# A helical minibinder against a sensor of an ECF-type sigma factor

The starting binder covered a largely hydrophobic surface on its target, a sensor of an ECF-type sigma factor. It wrapped three helices around the target's N-terminal helix and laid a fourth against neighboring helices. All structures and binding outcomes here came from prediction, not experiment.

Target: MNNFVKYIILTLLIVAGAKAYSQPPASFRNSKGNFSPYKKIETARENYIDRQLDLSDDESAKFWPLYRQYSQEINSVRKLKRQNMLNNRSKDQIDKDLLYDQQLVDIKRKYTQEFSKILPQAKVNLVFRSESEFRDELIKIYRERGTPD

Starting binder, 73 residues: SPSERAEERLIEALTEAALKYAKKEGNPVGTRLAKKALRELRKDPRESARELKKHYSIESITALLAELRAGAQ

Here is the predicted structure of the unmutated complex.
Amino acid sequence: MNNFVKYIILTLLIVAGAKAYSQPPASFRNSKGNFSPYKKIETARENYIDRQLDLSDDESAKFWPLYRQYSQEINSVRKLKRQNMLNNRSKDQIDKDLLYDQQLVDIKRKYTQEFSKILPQAKVNLVFRSESEFRDELIKIYRERGTPD
Amino acid sequence: SPSERAEERLIEALTEAALKYAKKEGNPVGTRLAKKALRELRKDPRESARELKKHYSIESITALLAELRAGAQ
């Protein structure tokens, strides 16, 4: 593990641990006392997509359970891909990385078909465009932290 | 590349926010560790960003930074 990564992870643990007997900041806990900043971003992404799609009540009722299944499958594979990158002495690391990339494509293809069963094609296209826009907006926010590049 | 520079700035912002938060909370161990992290980052920003991304997605780093900045205010 790189020295930078070691120190920054330890910093975050010490900061959270320093409040063990008081209410920790909401950013370091969720409903079960586990840190989950990813849930806040996931909720923000869903809210952004919802605003872009302007779904009817029927469309919304069918779409959101399906989108959450899609998101869960994508995130599971992304986690495996990241874990494989940490295993850089493994002789099969490259082959596994390619396998995970293929799985991500297959998942997207599968759910594009499923979304097409319940949404017009224009709204299906907008789902994926909205995801890309949300990611770009996140990157833009951090590049513009008040200091010009 | 512009994308790589944006990611490096994100990682630096996270580290600076962690330092600011540790100082505000009066946490000397956290402050010392954050200073060490910032020093190591500045030695090789590209390598540091690449290594951190093996552990956290850009979305997760984004969420952490936002929370640290909110807590430091």

## Mutant 1

Ala13Gln + Leu41Phe + His55Tyr + Ala63Asp ranked better than the start and was carried forward. In a shifted pose, Tyr55 on binder helix 3 kept the histidine's contact with target Val5, gave up Leu86, reached Met1, Ala44 and Tyr48, and hydrogen-bonded through its backbone to Asn47. Phe41 inherited the leucine's contact with target Phe4, Asp63 left target Pro37, and Gln13 found no steady partner. The larger ring at 55 plausibly helped, although it was not tested alone.

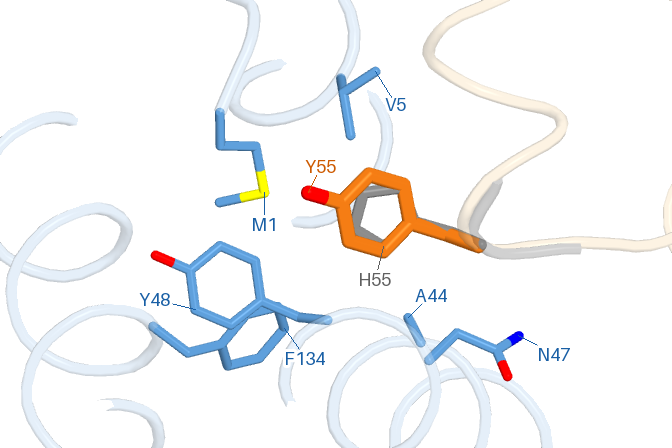
His55Tyr near target Val5, Ala44, Asn47 and Tyr48, with the old binder overlaid on the new pose (old side chain gray, new orange, target blue). In every panel, a dashed line is a polar contact in that particular model; the text counts only contacts that most of the models share.

## Mutant 2

Ala18Ser + Ala34Thr + Phe41Ile + Tyr55Phe ranked far worse and was dropped. No reliable pose emerged. Both alanines had lain near target Thr11, Ala34 through a backbone hydrogen bond, so larger polar groups may have fitted poorly. Losing the ring against target Phe4, or the Tyr55 hydroxyl, could also have mattered.

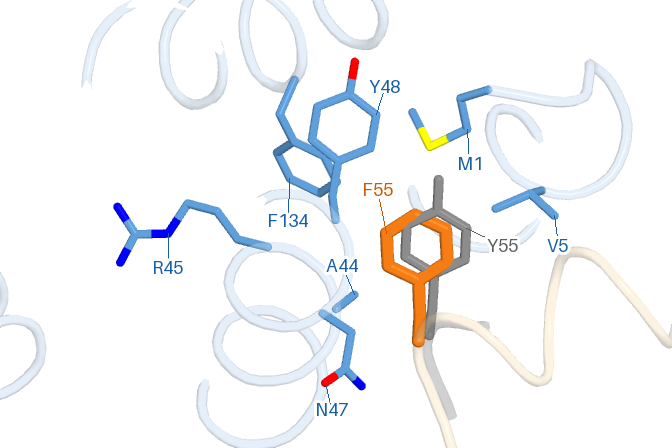
Tyr55Phe overlaid on the earlier pose, near target Val5, Ala44 and Tyr48.

## Mutant 3

Thr15Ser + Asn27Leu + Glu67Trp was expected to be a weaker binder and was set aside. Trp67 on helix 4 traded target Phe35 for a broad patch including Val15, Lys19 and Arg82, and Leu27 met target Ile14. However, Ser15, lacking the threonine methyl, only grazed target Phe4 and Ile8, and the pose shifted, breaking binder Arg39's salt bridge to target Asp149. The added contacts apparently did not compensate.

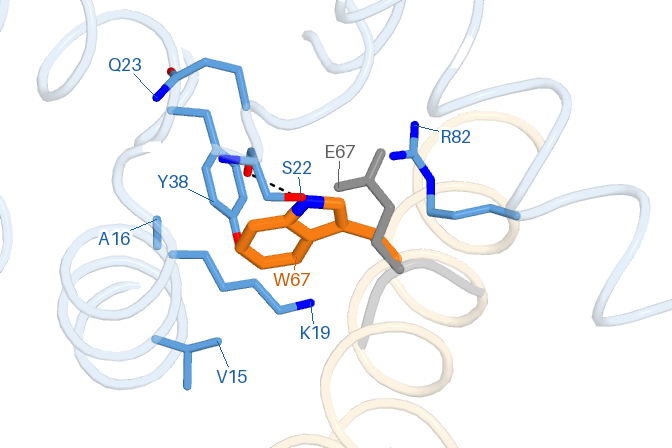
Glu67Trp near target Val15, Lys19 and Arg82, with the old binder overlaid on the new pose.

## Mutant 4

Glu40Asp + Ala66Ile was predicted to destabilize the complex and was not kept. Asp40 on helix 2 stayed against target Phe4 and Tyr7 and added hydrogen bonds to Asn2 and Asn3. Ile66 reached target Ile41 and Leu138, where alanine had no steady contact. These gains did not explain the result, though the binder also adopted a different pose.

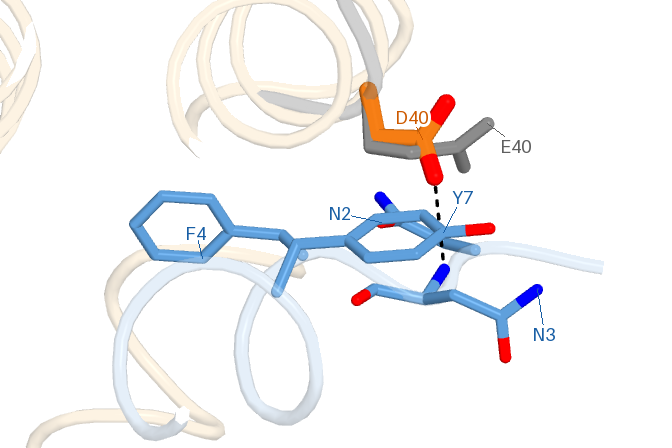
Glu40Asp beside target Asn2, Asn3, Phe4 and Tyr7, with the old binder overlaid on the new pose.

## Mutant 5

Gly30Ala + Tyr56Met left predicted binding essentially unchanged, and mutant 1 remained the best design so far. Ala30 on helix 2 settled against target Ile14, which glycine had only brushed. Met56, in the loop after helix 3, kept target Ala44 but lost the tyrosine's contact with Ile9 and its hydrogen bond to Lys40. Gains and losses may have canceled.

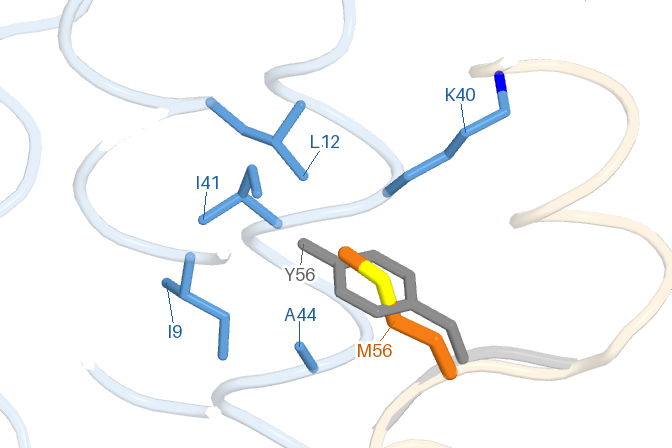
Tyr56Met near target Ile9, Lys40 and Ala44.

## Mutant 6

Glu40Asp + Asp63Ala ranked worse and was discarded. The restored Ala63 on helix 4 lay against target Pro37 and Tyr38, but this time Asp40 made no hydrogen bonds, touching only target Phe4 and Tyr7. The pose shifted, and binder Arg32 and Arg39 lost their polar links to the target's C-terminal tail, a possible cause.

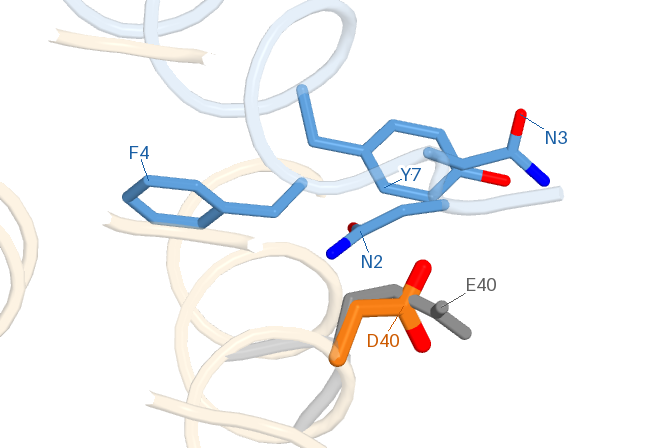
Glu40Asp near target Phe4 and Tyr7, with the old binder overlaid on the new pose.

## Mutant 7

With Ala37Met + Glu40Asp, predicted binding was far weaker, and the pair was rejected. The binder could not be placed with confidence. Ala37 on helix 2 had nestled among target Phe4, Tyr7 and Ile8, probably leaving little room for methionine. Since both earlier Asp40 mutants still docked, Met37 was the likelier culprit.

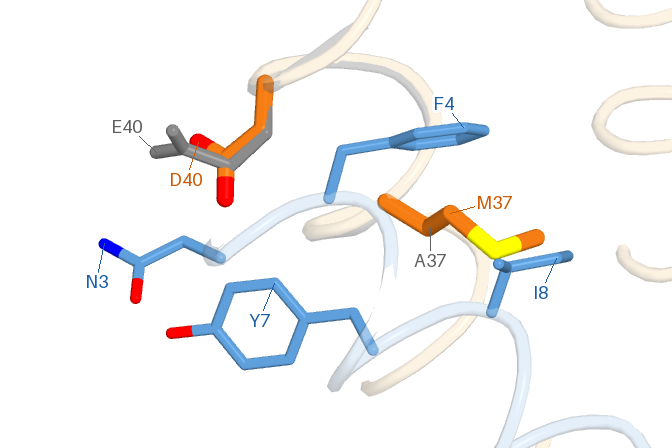
Ala37Met and Glu40Asp overlaid on the earlier pose, beside target Phe4, Tyr7 and Ile8.

## Mutant 8

Gly30His + Lys36Val + Phe41Leu + Ser48Tyr ranked far worse and went no further. Without a dependable pose, I could only infer why. Rings replaced small residues facing target Ile14 (position 30) and Phe4 (position 48), inviting clashes, while valine shortened the chain lying along target Tyr7. Leu41 had already docked in the starting design.

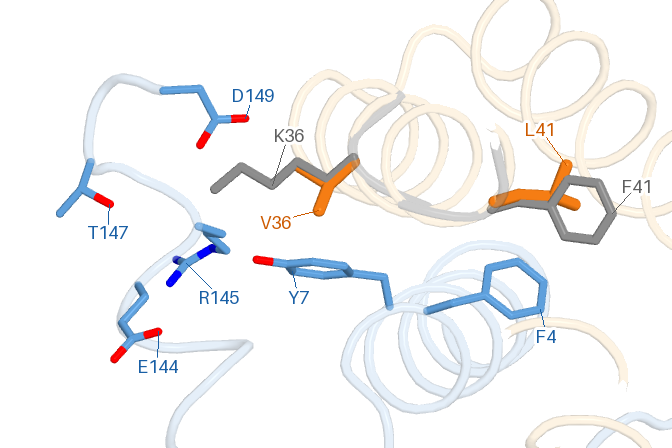
Lys36Val and Phe41Leu overlaid on the earlier pose, near target Phe4 and Tyr7.

## Mutant 9

Ala18Thr + Gly30Phe was predicted to bind more weakly and was dropped. Again the pose was uncertain. Both original residues had lightly touched the target's N-terminal helix around Thr11. With mutants 5 and 8, this suggested that position 30 had room for a methyl but not a ring, although Thr18 may have shared the blame.

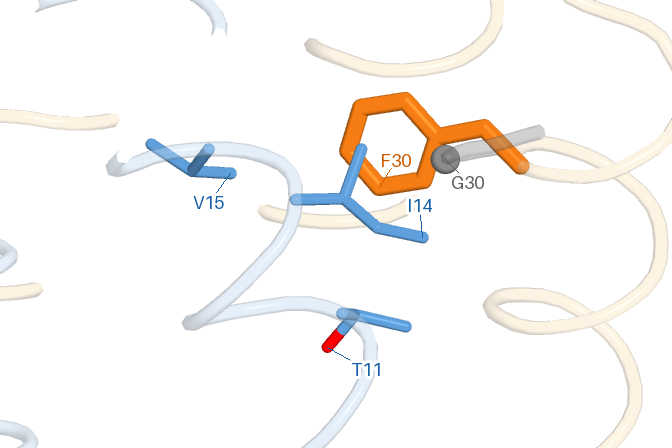
Gly30Phe near target Thr11, Ile14 and Val15.

## Mutant 10

Lys54Ser + Glu67Gln ranked worse and was not retained. Lys54 on helix 3 had rested against target Arg51 despite their like charges, and Glu67 against target Phe35. Removing that repulsion might have seemed helpful, yet no trustworthy pose resulted, and the old contacts offered no clear reason.

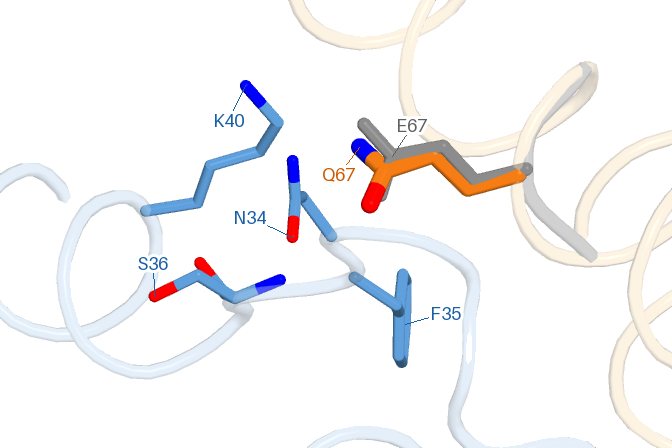
Glu67Gln overlaid on the earlier pose, near target Phe35 and Lys40.

## Mutant 11

Glu25Asp + Glu40Lys + Leu52Arg was expected to be a much weaker binder and was rejected. It gave no credible pose. Leu52 on helix 3 had covered target Phe4 and Val5, an unfavorable place to bury arginine's charge. Lys40 reversed the charge beside the start of the target helix, where the helix dipole favors acids. Glu25 had no steady partner.

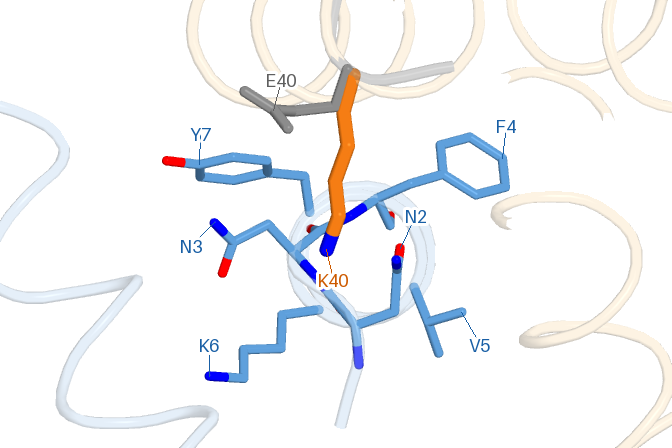
Glu40Lys overlaid on the earlier pose, near target Asn3, Phe4 and Tyr7.

## Mutant 12

Ser60Glu + Thr62Val ranked far better, replacing mutant 1 as the best design so far. On helix 4, Ser60 had merely skimmed target Lys40, whereas Glu60 formed salt bridges with target Arg78 and Arg82. Val62 lightly touched target Ile41 and Leu138, where threonine had no steady contact. The pose shifted, bringing binder Tyr55 against target Lys81 and Arg82. Charge pairing was the most plausible source of the gain, though the substitutions were never separated.

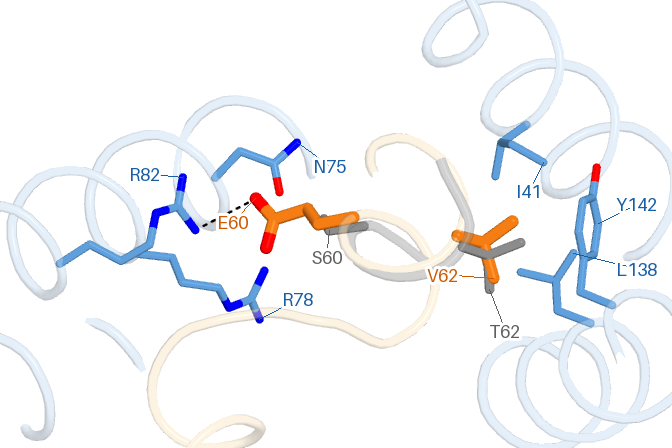
Ser60Glu and Thr62Val near target Arg78, Arg82, Ile41 and Leu138, with the old binder overlaid on the new pose.

## Mutant 13

Lys36Arg + Ala37Leu + Glu47Lys + Ser48Arg weakened predicted binding and was set aside. Arg36 and Arg48 preserved contacts with target Tyr7 and Phe4, respectively, while Lys47 lost a faint one with target Asn2. Leu37 kept the alanine's partners and added target Thr11, but binder Ile11 and Thr15 came away from target Phe4. Extra bulk at 37 may have wedged helix 1 off the target.

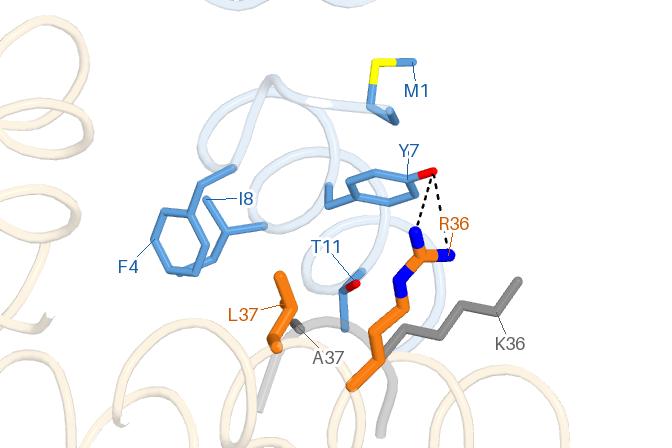
Ala37Leu and Lys36Arg beside target Phe4, Tyr7, Ile8 and Thr11.

## Mutant 14

Glu51Arg + Glu59Lys was predicted to destabilize the complex greatly and was discarded. Glu59 on helix 4 had fitted among target Ile41, Phe134, Arg135 and Leu138. Lys59 left that site, pairing with target Glu42 but also lying against Arg45. Arg51 only grazed target Asn2, which the glutamate had contacted. Lost packing and positive charge near target arginines probably outweighed the new salt bridge.

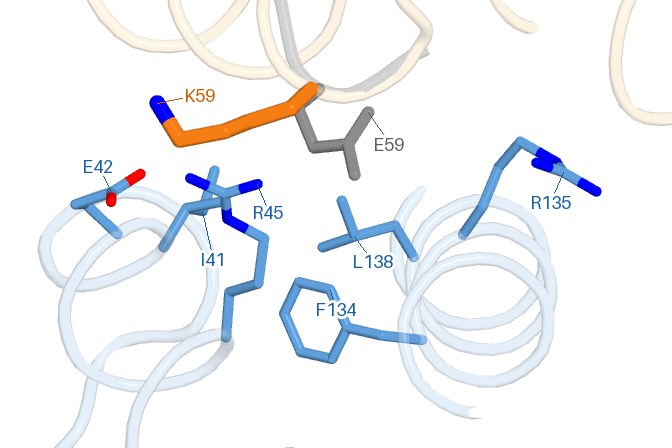
Glu59Lys among target Ile41, Glu42, Arg45 and Arg135.

## Mutant 15

Lys36Met + Ala66Ile was expected to be a stronger binder and became the best design so far. Met36 kept the contact with target Tyr7, offering the ring an uncharged chain. Ala66 had scarcely reached target Pro37, whereas Ile66 met Pro37, Ile41 and Tyr142, apparently filling a hydrophobic gap. Ile66 had also appeared in the lower-ranked mutant 4, so any benefit may have depended on the pose or accompanying substitutions.

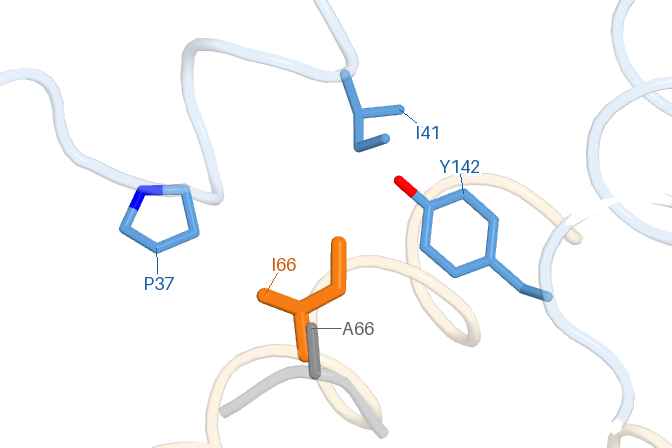
Ala66Ile against target Pro37, Ile41 and Tyr142.

## Mutant 16

Glu40Asp + Tyr56Met + Asp63Ala was predicted to stabilize the complex and was kept. Asp40 hydrogen-bonded to target Asn2 and the Asn3 backbone, as suits a short acid capping a helix. Met56 exchanged target Ile9 and Arg82 for Leu12. Ala63 removed a charge from beside target Tyr38 and Ile41 and settled against Pro37 and Tyr38. Binder Glu59 gained a salt bridge to target Arg45, while Glu60 lost the one to Arg78. These same substitutions had brought no gain in mutants 5 and 6, suggesting that they needed each other or the remodeled helix 4 interface.

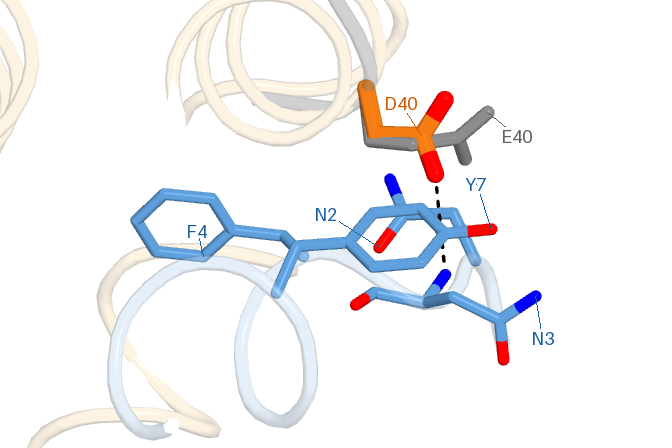
Glu40Asp beside target Asn2, Asn3, Phe4 and Tyr7.

## What the predictions favor

Mutant 16 was the best design overall, ranking far better than the start with a confidently predicted interface. It carried Ala13Gln + Lys36Met + Glu40Asp + Leu41Phe + His55Tyr + Tyr56Met + Ser60Glu + Thr62Val + Ala66Ile.

Final binder: SPSERAEERLIEQLTEAALKYAKKEGNPVGTRLAKMALRDFRKDPRESARELKKYMSIEEIVALLIELRAGAQ

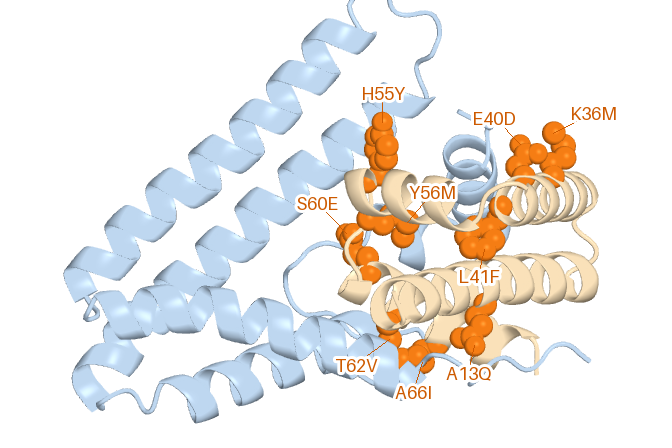
The final complex, with the target pale blue, the binder pale orange and side chains differing from the start as orange spheres.

The predictions favored a close, mostly nonpolar sleeve around the target's N-terminal helix. Binder Thr15, Met36, Ala37, Phe41 and Leu52 enclosed target Phe4, Val5, Tyr7 and Ile8, with Met56 against Leu12 and Asp40 at the helix tip. Tyr55 bridged from that helix to target Lys81, Arg82 and Met85.

On binder helix 4, they favored acids at 59 and 60, facing target Arg45 and Arg82, and nonpolar side chains at 62, 63 and 66 over target Pro37, Tyr38, Ile41 and Tyr142.

They disfavored bulk at binder positions 18, 30, 34, 37 and 48, and positive charge at 40, 52 and 59. Because substitutions always came in groups, these preferences remain inferences, and those at 40, 56, 63 and 66 appeared to depend on the surrounding design.